Mutating a minibinder against a death-on-curing family toxin

The target is a bacterial death-on-curing family toxin from a type II toxin-antitoxin system.

Target sequence: MKEPRWVPDQAVIAIHDELIAEHEGDSGLRDPGLLAASLARPKNVFTYTDNATLCDLAAAYAFGLAKNHAFVDGNKRIALAVIDVFLPSTARRLTPNSWNRC

Starting binder sequence: MAELARLFEQFPMEVDSPEDIAKFFEKNGEDIEKALKKFKKAPGHKSGRGKRIFEEAEENLKKLKKAKKDKKEYIETFQTFVTLAKILAQ

Every structure and every change in binding described here comes from a model's prediction of the complex, and none is measured.

1. What happens if the binder takes two loop mutations, M13→Y and G48→H? Computed binding goes down sharply. In the starting design, our first parent sequence, M13 makes a backbone hydrogen bond to target R5, and G48 grazes target E18. With rings at both positions, the model cannot place the binder reliably, and either mutation could be responsible.

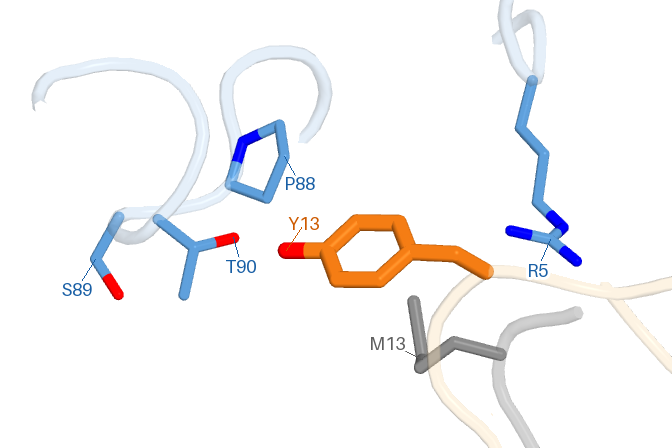
M13→Y near target R5, P88, S89 and T90, with the variant laid onto the parent's pose; the old side chain is gray, the new one orange and the target residues blue. Here and below, any dashes link polar atoms that lie close in one sampled model; the text goes by what most predictions agree on, which may be fewer bonds.

2. How does the binder fare with R49→E in a loop, E56→Q in helix 3 and L84→N in helix 4? It scores far below the parent sequence. R49 originally brushes target E18, while E56 and L84 rest against target A14 and A11, respectively. No dependable pose emerges for the variant. Polar asparagine may be a poor partner for alanine's methyl group, though the charge changes could also matter.

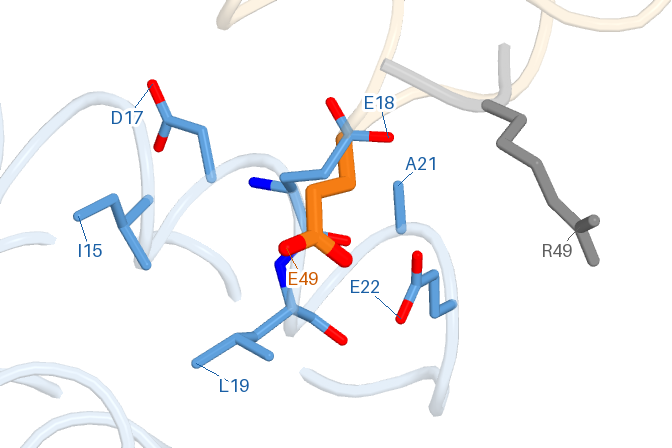
R49→E, laid onto the parent's pose, with target residues including D17, E18 and E22.

3. What does G48→R do on its own? The predicted effect is strongly negative. Arginine might seem a natural partner for target E18, which the glycine only skims, yet the model finds no convincing complex. Glycine allows backbone angles that other residues resist, so the loop may need that freedom more than it needs a charge.

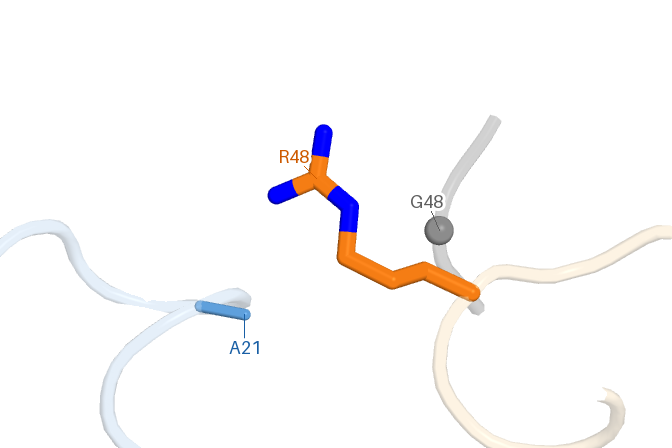
G48→R shown with target A21.

4. Suppose we combine I53→Y and E56→D in helix 3 with I87→V in helix 4: what follows? By the model, this variant is much less likely to bind. In the parent sequence, I53 lies against target I15 and E18, E56 against A14, and I87 against I15 and V85. Enlarging one side chain while shortening the others may spoil the fit to this largely nonpolar patch, but there is no trustworthy pose to check.

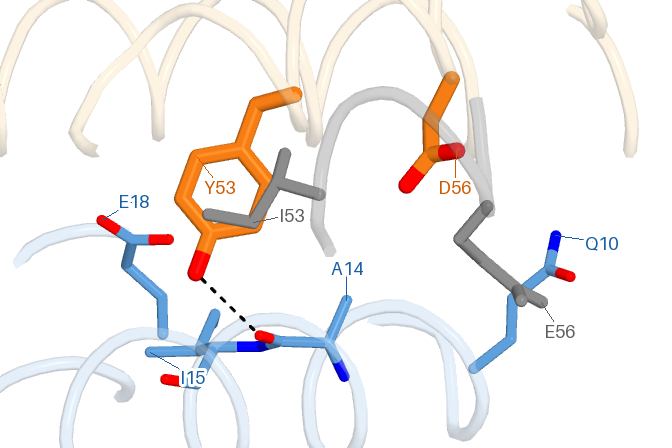
I53→Y and E56→D with target Q10, A14, I15 and E18.

5. And if the only mutation is E56→H, in helix 3? Computed binding goes up. Histidine keeps the glutamate's contact with target A14 and adds a hydrogen bond to target D17, although binder T80 loses touch with target P8. Replacing a negative charge near an aspartate with a possible hydrogen bond donor plausibly explains the gain. This variant becomes the parent sequence.

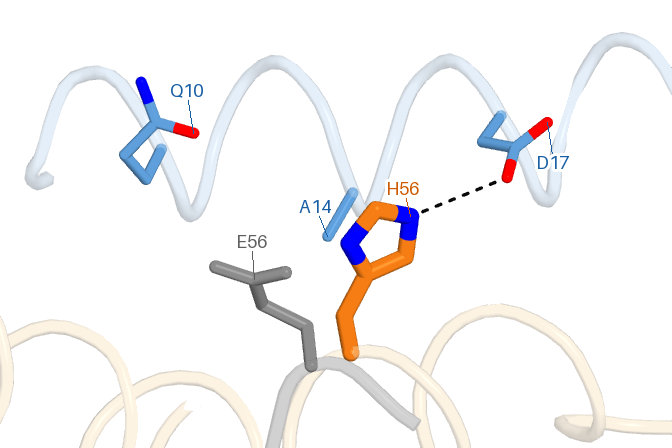
E56→H with target Q10, A14 and D17.

6. What comes of L84→Q in helix 4? The variant scores far below the new parent sequence. There, leucine covers target A11 and A14; with glutamine, the binder's placement becomes uncertain. These alanines offer no side-chain partners for an amide, so burying one against them is probably costly.

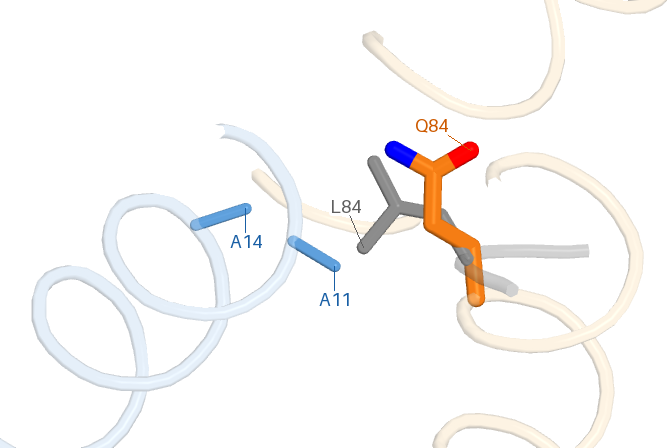
L84→Q beside target A11 and A14.

7. How does the model respond to the loop mutation E14→A together with L84→E? It finds the binder much less likely to bind and settles on no clear arrangement. In the parent sequence, E14 makes only glancing contact with target R5, whereas L84 sits on target A11 and A14. A charge against those methyl groups is the likelier culprit, although this pair does not isolate it.

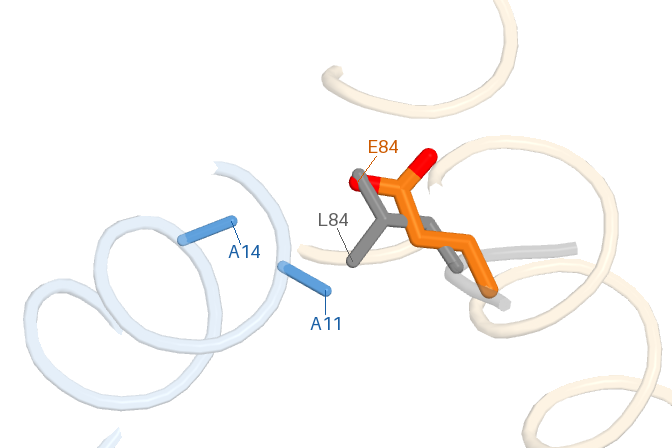
L84→E beside target A11 and A14.

8. What about R49→A in the loop, with K51→F and I53→Q at the start of helix 3? Computed binding falls steeply. Before mutation, R49 and K51 merely brush target E18, while I53 nestles against target I15 and E18 and makes a backbone hydrogen bond to E18. The variant has no reliable pose. Losing a nonpolar contact could hurt, as could removing positive charges near an acidic surface.

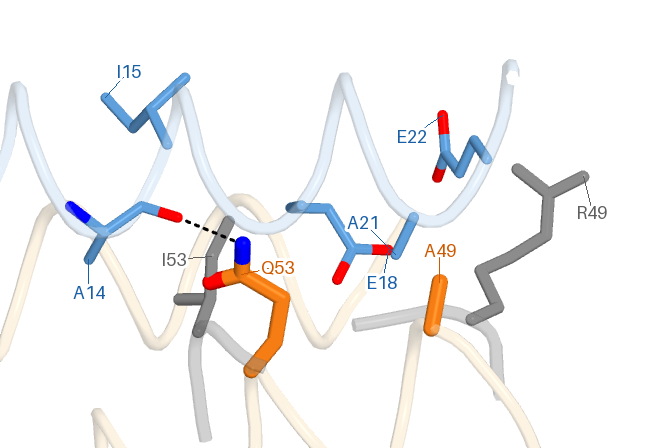
I53→Q and R49→A with target A14, I15, E18, A21 and E22.

9. Where do the loop mutations E14→R and G48→A lead when joined by T80→L in helix 4? The predicted effect is large and negative. In the parent sequence, E14 and G48 lightly touch target R5 and E18, respectively, and T80 meets target Q10 and A11. The model cannot position the variant with confidence. Losing G48 is suspect, given variant 3, but the other mutations may contribute.

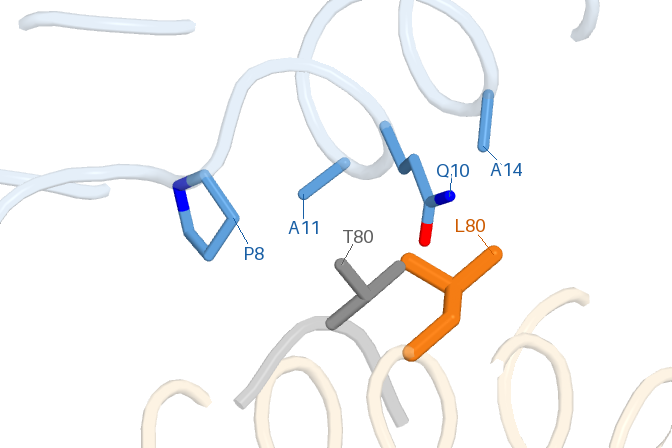
T80→L with target P8, Q10, A11 and A14.

10. What is the effect of pairing G50→K in the loop with H56→Y in helix 3? The variant scores below the parent sequence. Lysine preserves the backbone hydrogen bond from position 50 to target E18. Tyrosine leans on target A14 and D17 but lacks histidine's hydrogen bond to D17. That suggests a ring alone is not enough at position 56, though replacing the glycine may carry its own cost.

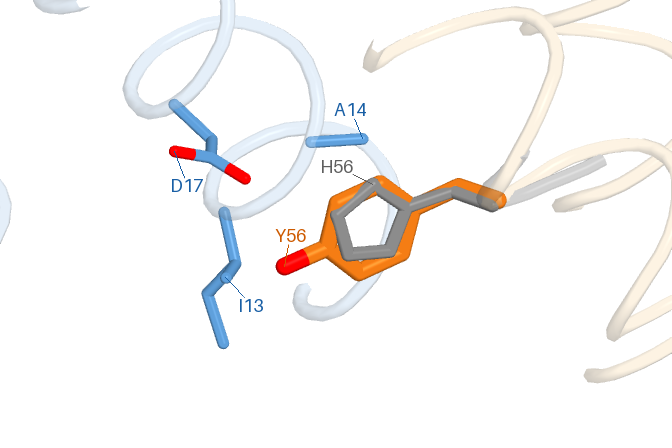
H56→Y with target I13, A14 and D17.

11. How do N60→T in helix 3 and T83→I in helix 4 play out? By the model, the binder is more likely to bind. Position 60 has no lasting target contact before or after. T83 touches target P8 and A11, whereas I83 touches A11 and V85, nonpolar surroundings that should suit isoleucine. Elsewhere, binder L84 loses target A11 and binder I87 loses target V85, but binder K86 no longer sits near the like charge of target R5. Neither mutation is tested alone, and both enter the parent sequence.

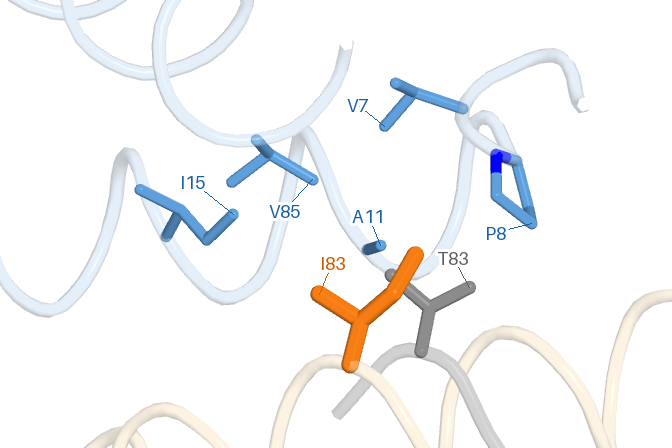
T83→I with target V7, P8, A11, I15 and V85.

12. What if we make E14→K in the loop, I83→V in helix 4 and Q90→H at the binder's end? Computed binding goes down. Position 14 trades a salt bridge with target K2 and contact with R5 for a salt bridge with target E3. Valine still reaches target A11 and V85, with less nonpolar surface to offer, and H90 gives up glutamine's contact with target L94. Any of these could account for the decline.

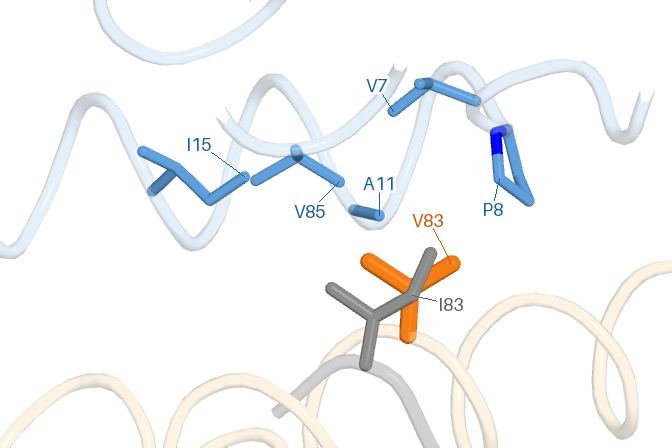
I83→V with target V7, P8, A11, I15 and V85.

13. What do L4→I in helix 1 and the loop mutations M13→L and G44→E do together? The variant scores about level with the parent sequence, which stays in place. Positions 4 and 44 make no consistent target contact in either form. L13 lies against target R5 as methionine does, but without the backbone hydrogen bond, while binder H56 gains packing against target D17. These differences may be minor or may offset each other.

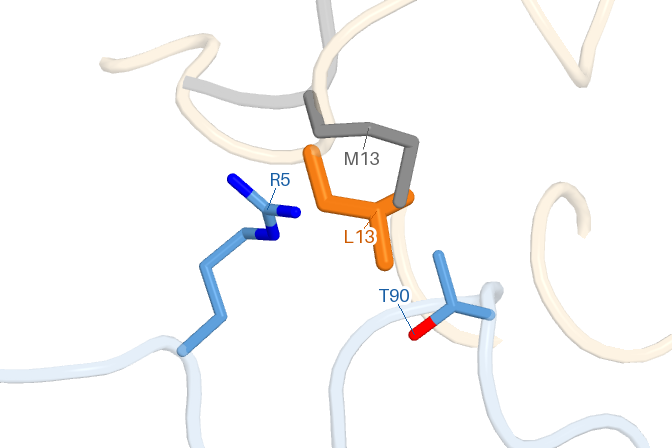
M13→L with target R5 and T90.

14. How does the binder respond to M13→T in the loop and L84→W in helix 4? The predicted effect is strongly negative. T13 bonds backbone to backbone with target R5 but loses methionine's packing, and W84 extends from target A14 to I15. The binder shifts: its E9 and P12 gain hydrogen bonds to target S89 and R5, and its E14 settles against target K2. Meanwhile, binder G50 and R52 lose their backbone hydrogen bonds to target E18, and R52 leaves target D17. The bulky tryptophan may pry the binder off that acidic site, though it is not tested alone.

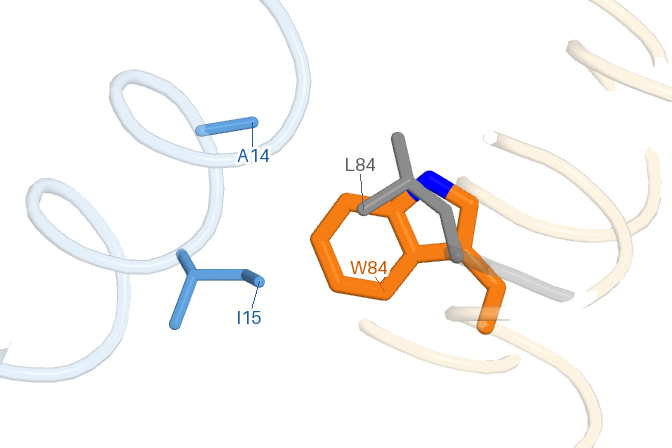
L84→W beside target A14 and I15.

15. What happens when L4→I and M13→L return, this time with A57→I in helix 3? The variant scores above the parent sequence. L13 again rests on target R5 without the hydrogen bond, positions 4 and 57 have no persistent target contact before or after, and binder I53 loses target I15. The contacts do not explain the gain. Comparison with variant 13 points toward A57→I, whose larger side chain might improve packing within the binder. All three mutations are carried forward.

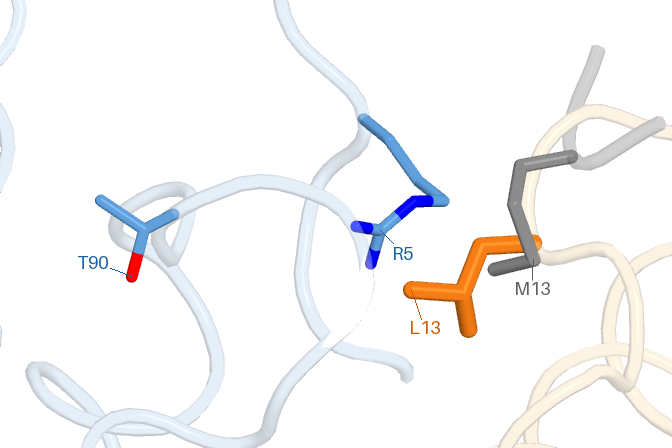
M13→L in this variant, with target R5 and T90.

16. What does L84→Y do by itself? Computed binding drops far below that of the parent sequence. Leucine's contact with target A14 gives way to a complex the model cannot resolve with confidence. Alongside the other replacements here, this suggests that the site tolerates neither polarity nor a large ring.

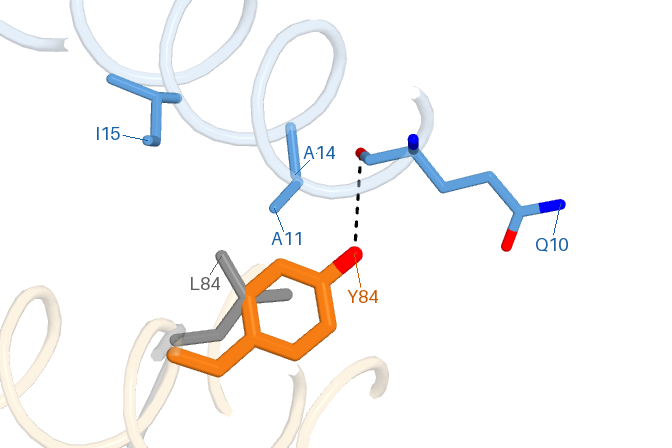
L84→Y with target Q10, A11, A14 and I15.

17. And F54→Y, which adds a hydroxyl group in helix 3? The predicted effect is about neutral. Neither ring engages the target consistently, so the hydroxyl presumably has little to offer or disturb at the interface. The parent sequence keeps F54.

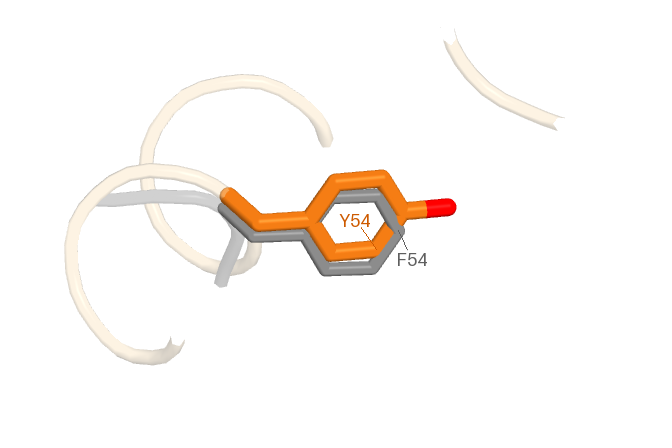
F54→Y, with no target residue close enough to be drawn.

18. What follows from K51→R, at the start of helix 3? By the model, the variant is about as likely to bind as the parent sequence. Lysine and arginine both just graze target E18, so the charge and the marginal contact are preserved. K51 stays.

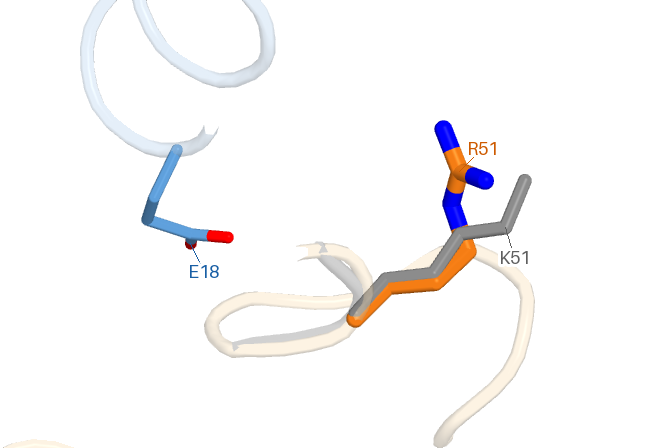
K51→R near target E18.

The best design overall is variant 15, which carries L4→I, M13→L, E56→H, A57→I, N60→T and T83→I. It scores far above the starting design, and the model is confident of its interface.

Final binder sequence: MAEIARLFEQFPLEVDSPEDIAKFFEKNGEDIEKALKKFKKAPGHKSGRGKRIFEHIEETLKKLKKAKKDKKEYIETFQTFVILAKILAQ

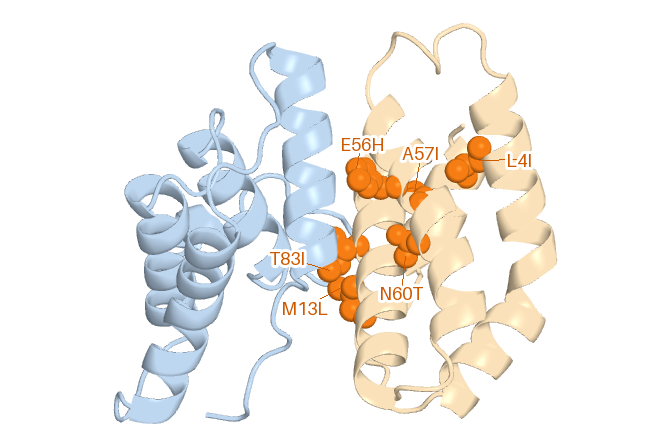
The whole final complex, with the target pale blue, the binder pale orange and the side chains that differ from the start as orange spheres.

So what does this target want from a binder? The predictions favor aliphatic side chains on helix 4 over the target's nonpolar patch: binder I83 against target P8, A11 and V85, L84 against A14, and I87 against I15. Alongside them, binder T80 meets target Q10 and A11, binder K63 and T77 hydrogen bond to Q10, and binder L13 and Q79 lie against target R5.

At the target's acidic pair, the predictions favor a histidine at binder position 56, which covers target A14 and hydrogen bonds to D17. They also favor a loop and helix start shaped so that binder G50, R52 and I53 make backbone hydrogen bonds to target E18, with R52 lying across both acids. Isoleucine at binder position 57 appears to help without steady contact of its own.

The clearest things to avoid, by the model, are polar or bulky aromatic replacements for binder L84 and the loss of G48. Replacing I53 also looks risky, although that evidence comes only from combined mutations.